# A helical minibinder against a thioredoxin-dependent peroxiredoxin

The target was a thioredoxin-dependent peroxiredoxin, an enzyme that reduces peroxides. Its binding site combined loops rich in charged residues with a patch of methionine and tyrosine side chains.

Target sequence: MTAETDSNTLSAGMPAPDFTLPTGDGRRITLSDLSGKPAVVYFYPKDDTGGCTRQASEFSAALPEFEALGVAVVGISPDTEESHAKFARKHGLTVALLADPDREAIEAYGVWAQKSMYGKTYIGVDRSTFLIGADGRLVRIWRKVKVPGHVAEVLEAARAL

Starting binder, 73 residues: GLMTPKQLKKRLYQIEDSFAEEMDQLEDRADAIEEEGKRSGNFDEAAHRAIYDKMFALIGKMMQEKLAVVLAQ

Every structure here was predicted, and every statement about binding was inferred from those models, with nothing measured.

The binder's first helix ran past target Arg103, Lys46, Thr49 and Lys146, while its second lay against target Met117, Tyr118, Lys120 and Tyr122. Each design was made from the running best, initially the starting binder, and compared with it.

## The Tyr118 patch and the Lys46 loop

E45F left predicted binding about the same. Binder Glu45, on the second helix, had rested against target Tyr118, whereas phenylalanine only grazed it, so the added ring found little to hold.

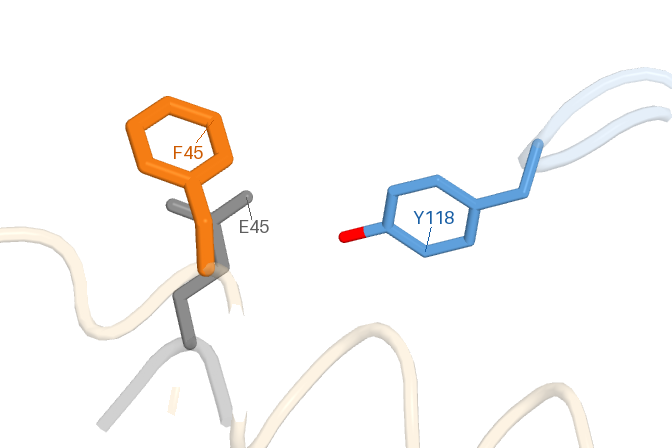
E45F beside target Tyr118, with the old side chain gray, the new one orange and target residues blue. Dashes in these pictures mark polar contacts in a single prediction; the text goes by what most predictions agree on, which may be fewer bonds.

A20S, on the first helix, had an essentially neutral predicted effect. Both alanine and serine sat against target Lys46, suggesting that a hydroxyl fitted there without adding anything.

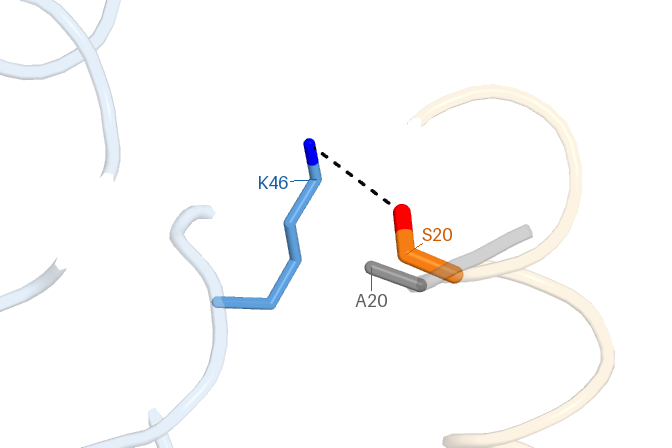
A20S beside target Lys46.

Y52L was predicted to bind far more weakly. Binder Tyr52 had lain against target Met117 and Tyr118, and with leucine the binder could not be placed reliably. The shorter, branched side chain may have covered this patch poorly.

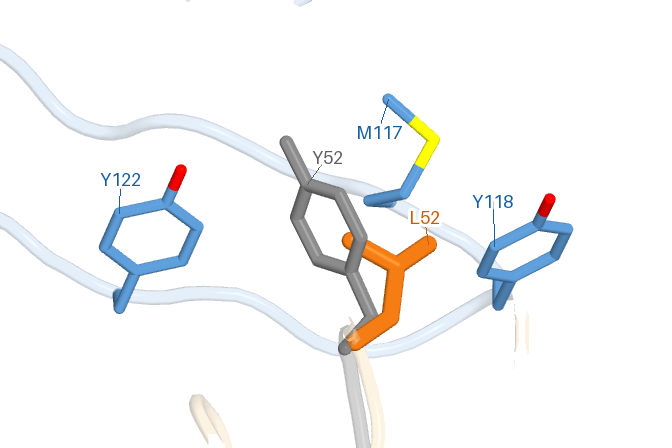
Y52L laid onto the earlier design's pose, with target Met117, Tyr118 and Tyr122.

E45H was expected neither to help nor to hurt. Like phenylalanine, histidine only brushed target Tyr118, implying that the original glutamate's contact contributed little.

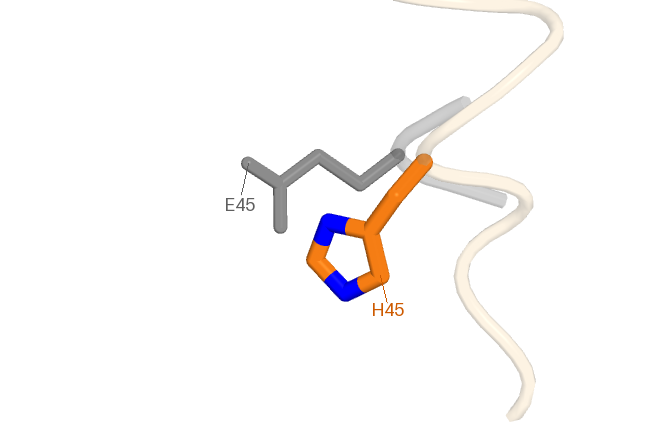
E45H, with the old binder laid onto the new pose and no target residue near enough to draw.

## The Pro101 edge and the Met117–Tyr118 pair

Y13W made no appreciable difference to predicted affinity. Binder Tyr13, on the first helix, had skimmed target Pro101 and Arg103. Tryptophan leaned on target Thr80 instead, and binder Lys10 gained a salt bridge to target Glu82, but these new contacts brought no net benefit.

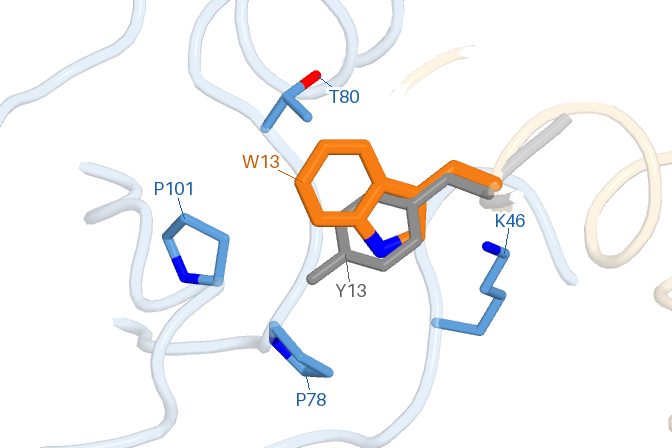
Y13W, with the old binder laid onto the new pose, near target Lys46, Pro78, Thr80 and Pro101.

H48S was predicted to diminish binding sharply. Binder His48, on the second helix, had nestled against target Met117 and Tyr118 and hydrogen-bonded to the latter. The variant had no dependable pose; serine was probably too short to supply that packing.

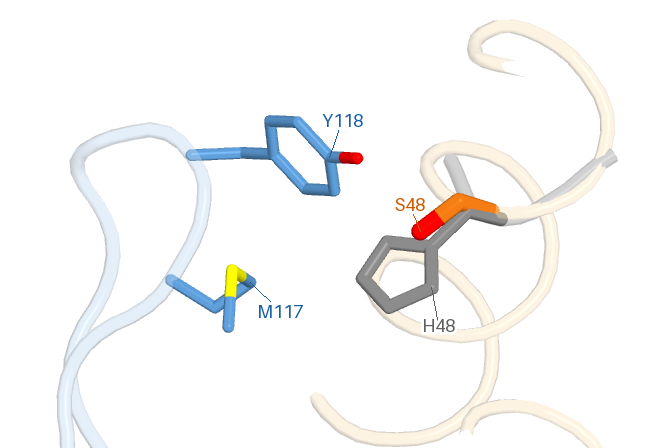
H48S laid onto the earlier design's pose, with target Met117 and Tyr118.

H48I was also expected to hurt badly, and again the binder's placement was uncertain. Isoleucine offered hydrophobic bulk but neither a flat ring nor a hydrogen-bonding group for target Tyr118, so bulk alone seemed insufficient.

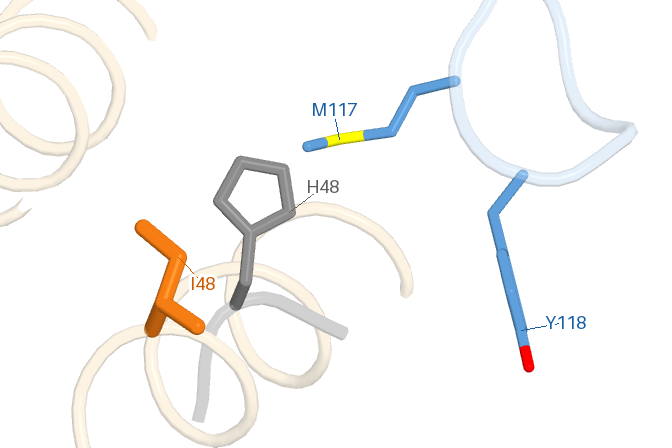
H48I beside target Met117 and Tyr118.

With Y13L, predicted binding was about unchanged. Leucine made no lasting target contact, but the tyrosine had hardly engaged target Pro101 and Arg103, so there was presumably little to lose.

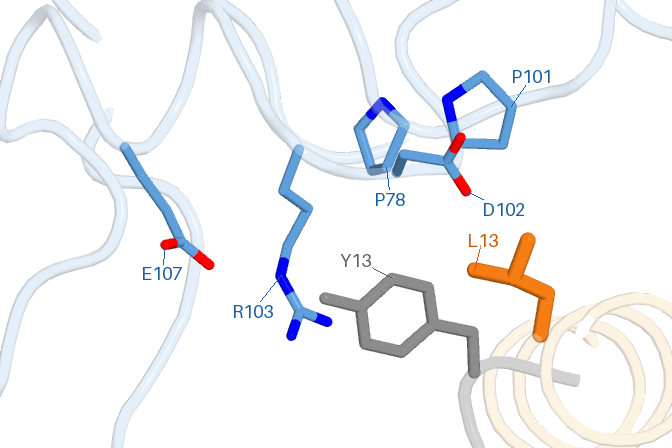
Y13L near target Pro78, Pro101, Asp102, Arg103 and Glu107.

Y52F was predicted to bind about as tightly as the running best. Phenylalanine preserved the contacts with target Met117 and Tyr118, suggesting that the tyrosine hydroxyl was dispensable. The starting binder remained the running best.

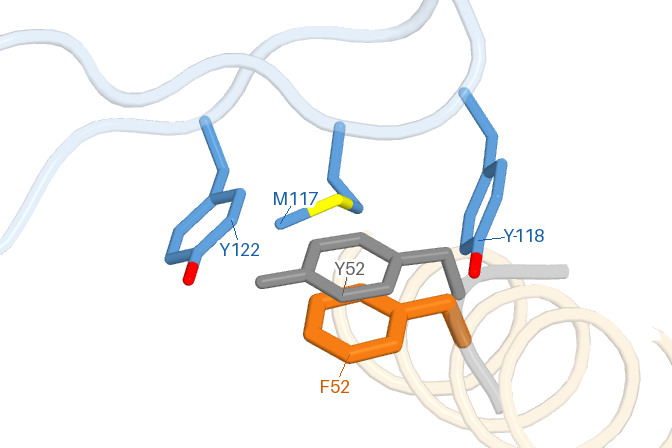
Y52F beside target Met117, Tyr118 and Tyr122.

## The Lys46 loop and the surroundings of Tyr122

E21R was predicted to boost binding and was carried forward. Binder Glu21, on the first helix, had scarcely reached target Thr49. Arginine lay along target Lys46 and hydrogen-bonded to the backbone of Asp47 and Asp48, which may have outweighed the closeness of two positive charges. Elsewhere, binder Tyr13 gained a hydrogen bond to target Glu107, while target Tyr122 picked up packing from binder Met23 and a hydrogen bond from binder Glu27.

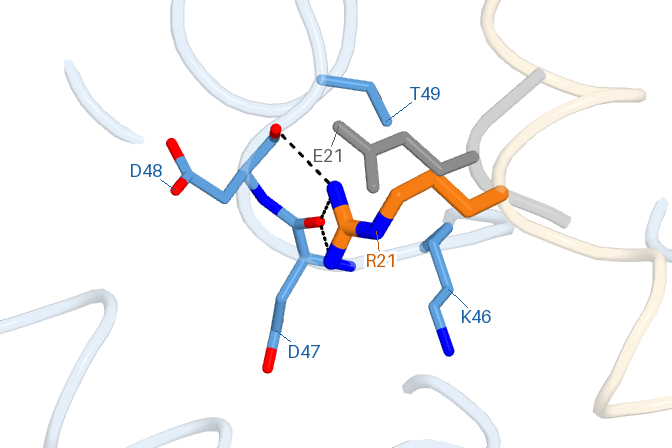
E21R beside target Lys46, Asp47, Asp48 and Thr49.

For K10A+E27L+H48W, the predicted effect was strongly negative, and no reliable complex emerged. Binder Lys10 had lacked a steady partner, but Glu27 had formed a salt bridge with target Lys115 and a hydrogen bond with Tyr122, neither possible for leucine. Tryptophan also put a much larger ring where binder His48 had met target Met117 and Tyr118. The earlier histidine replacements made that mutation a suspect, though this design could not separate the three.

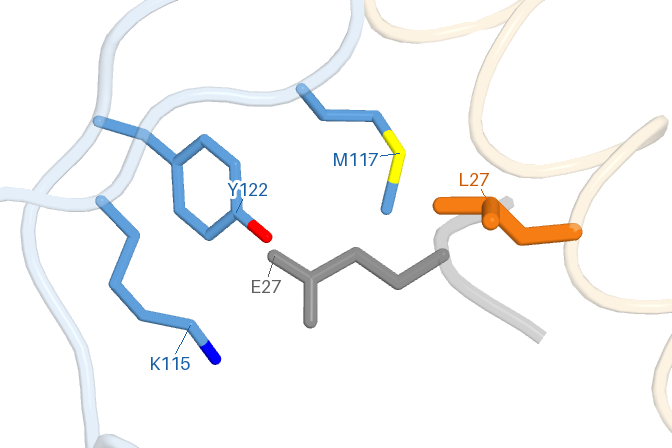
E27L beside target Lys115, Met117 and Tyr122.

M55I was expected to enhance affinity and joined E21R in the running best. Both side chains pressed on target Tyr122 from the second helix. Binder Phe56 gained contact with target Thr121, while binder Asp31 lost its packing against target Lys146. The stiffer isoleucine may have seated the helix better, although the contacts alone did not settle this.

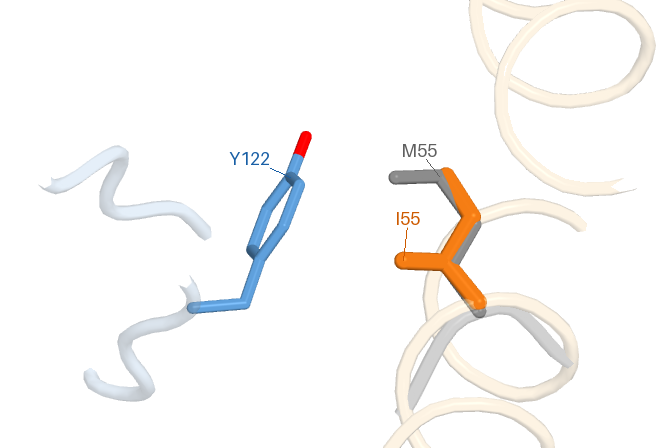
M55I beside target Tyr122.

I59N was predicted to bind more tightly and became the running best. Asparagine kept isoleucine's contact with target Tyr122 and added a hydrogen bond to the backbone of target Ile123, while binder Phe56 reached target Met117. A small amide plausibly suited a spot beside the polar backbone of a strand.

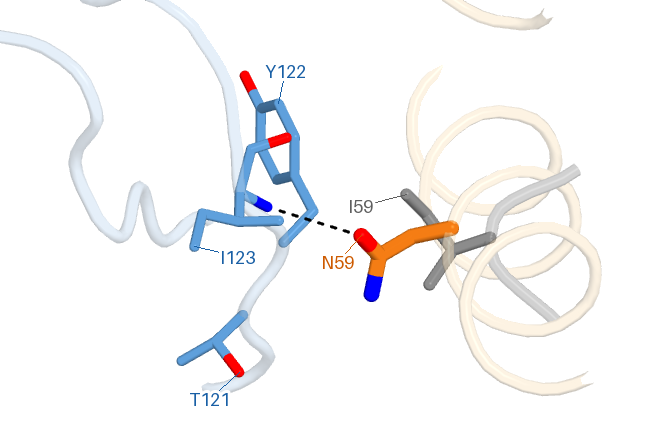
I59N beside target Thr121, Tyr122 and Ile123.

## The Pro45–Thr49 surface and the Tyr122 strand

The predicted effect of Y13R+R21K+D24V was positive, and all three first-helix mutations were kept. Binder Arg13 retained tyrosine's packing against target Asp102 and Arg103, adding a salt bridge to Asp102 and a hydrogen bond to the Pro101 backbone. Binder Lys21 stayed against target Lys46 but gave up arginine's backbone hydrogen bonds.

Binder Asp24 had touched target Pro45 and Thr49, with a hydrogen bond to Thr49 and a salt bridge to Arg127. Valine traded those polar links for nonpolar contact across target Pro45, Lys46 and Thr49. Elsewhere, binder Glu16 settled against target Arg103, and binder Asn59 lost its hydrogen bond to target Ile123. No single mutation could be given the credit.

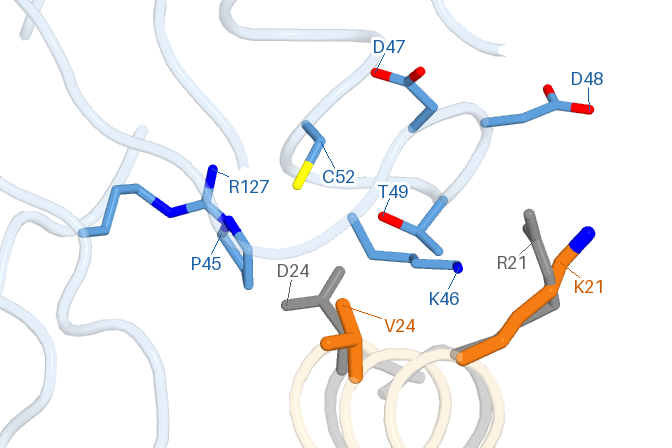
D24V and R21K beside target Pro45 through Thr49, Cys52 and Arg127.

N59L was expected to reduce affinity and was not kept. Leucine still touched target Tyr122, but binder Glu16 lost packing against target Arg103 and Trp112, as did binder Phe56 against target Met117. Asparagine had now outperformed two hydrophobic residues, suggesting a preference for a polar group. Its backbone hydrogen bond was already absent from the running best's model, however, so that bond was an incomplete explanation.

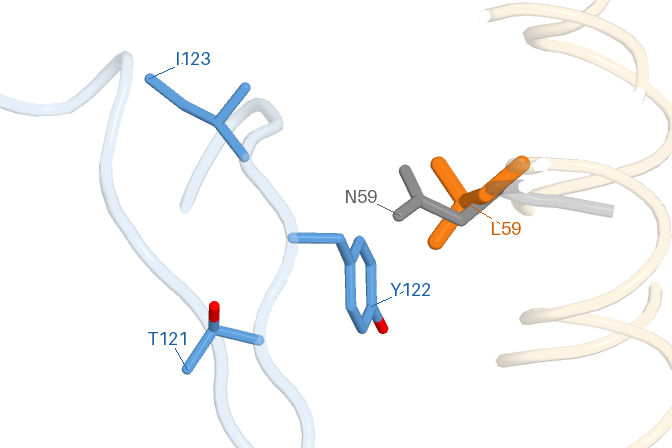
N59L beside target Thr121, Tyr122 and Ile123.

V24A+D31Y+A46E was predicted to diminish binding greatly. Binder Ala24 reached only target Lys46, losing Pro45 and Thr49. Binder Tyr31 rested on target Gly51, giving up aspartate's salt bridge to Lys146, and binder position 46 had no stable contact before or after. Binder Arg13 lost its hydrogen bond to target Pro101 and approached the like-charged Arg103, while binder Asp28 shifted its packing from target Gly50 to Thr49. Lost packing and lost charge pairing were both plausible causes, but neither was isolated.

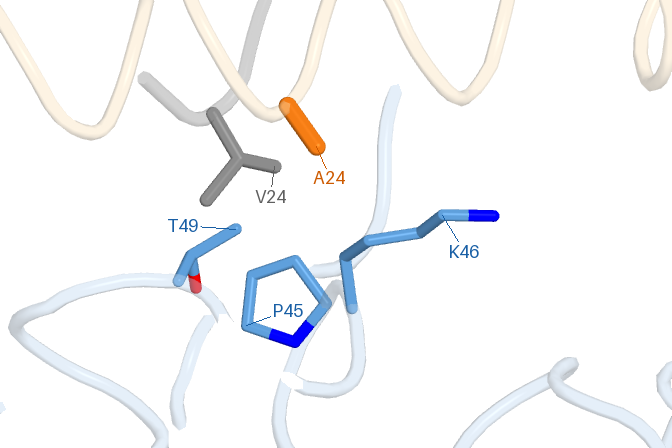
V24A beside target Pro45, Lys46 and Thr49.

## Around Lys120 and Arg103

Y52E left predicted affinity about level, and the running best stood. Binder Tyr52 had by now contacted target Met117, Tyr118 and Tyr122. Glutamate kept the first two and formed a salt bridge with target Lys120, while binder His48 lost contact with Met117. A ring was therefore not essential in this background; the charge pair perhaps compensated in a way that leucine could not.

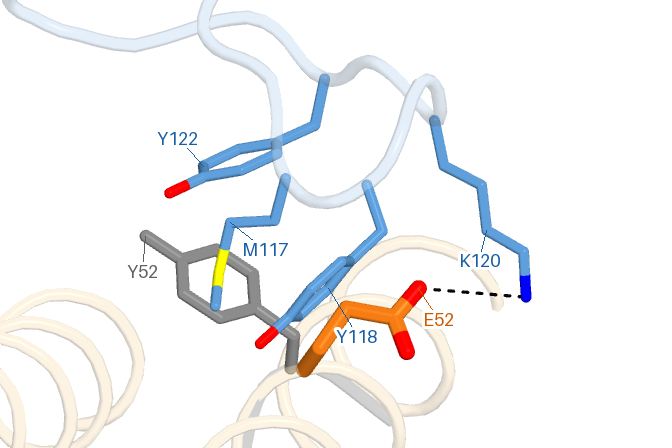
Y52E beside target Met117, Tyr118, Lys120 and Tyr122.

D17Y had no clear predicted effect and was not carried forward. Binder Asp17, on the first helix, had formed a salt bridge with target Arg103. Tyrosine instead lay against target Lys46, Pro78 and Asp79, hydrogen-bonding to Lys46 and Asp79. Binder Arg13 lost its bond to target Pro101, and binder Glu16 its packing against target Arg103, so gains and losses apparently cancelled.

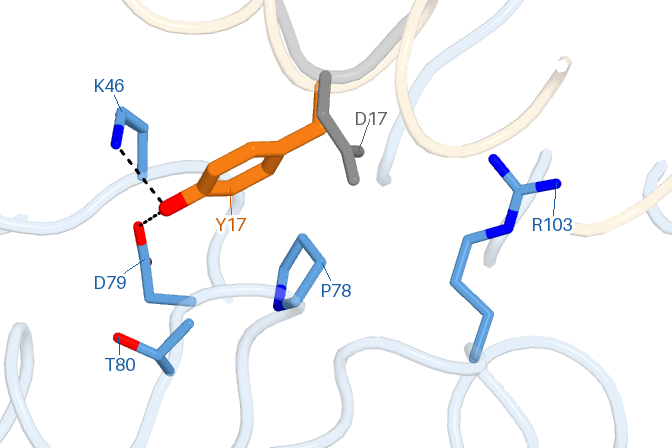
D17Y near target Lys46, Pro78, Asp79, Thr80 and Arg103.

## The whole interface

The best design overall carried Y13R+E21K+D24V+M55I+I59N and was predicted to bind far more tightly than the starting binder.

Its sequence: GLMTPKQLKKRLRQIEDSFAKEMVQLEDRADAIEEEGKRSGNFDEAAHRAIYDKIFALNGKMMQEKLAVVLAQ

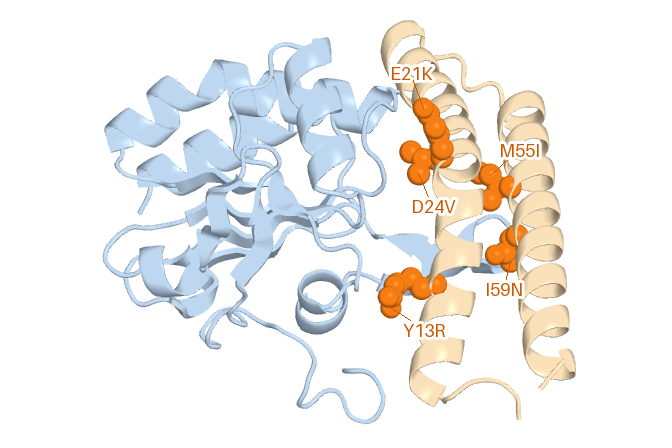
The final complex, with the target pale blue, the binder pale orange and side chains that differ from the start as orange spheres.

On the second helix, the predictions favored histidine at binder position 48, packed against target Met117 and hydrogen-bonded to Tyr118. Position 52 accepted an aromatic ring or a glutamate able to reach target Lys120. Around target Tyr122, they favored binder Ile55 and the polar Asn59, alongside Phe56.

On the first helix, they favored binder Arg13, Lys21 and Val24 as a set: a positive charge facing target Asp102, a long basic side chain along Lys46, and a compact hydrophobe over Pro45 and Thr49. Acidic binder residues at 16, 17, 27, 31, 34 and 35 paired with target Arg103, Lys115, Lys146 and Arg54, though most were never varied alone. Binder positions 20 and 45 tolerated the mutations tried. The changes to avoid, by these predictions, were replacing binder His48, placing leucine at 52 or 59, and the combination that shrank Val24 while removing Asp31's charge.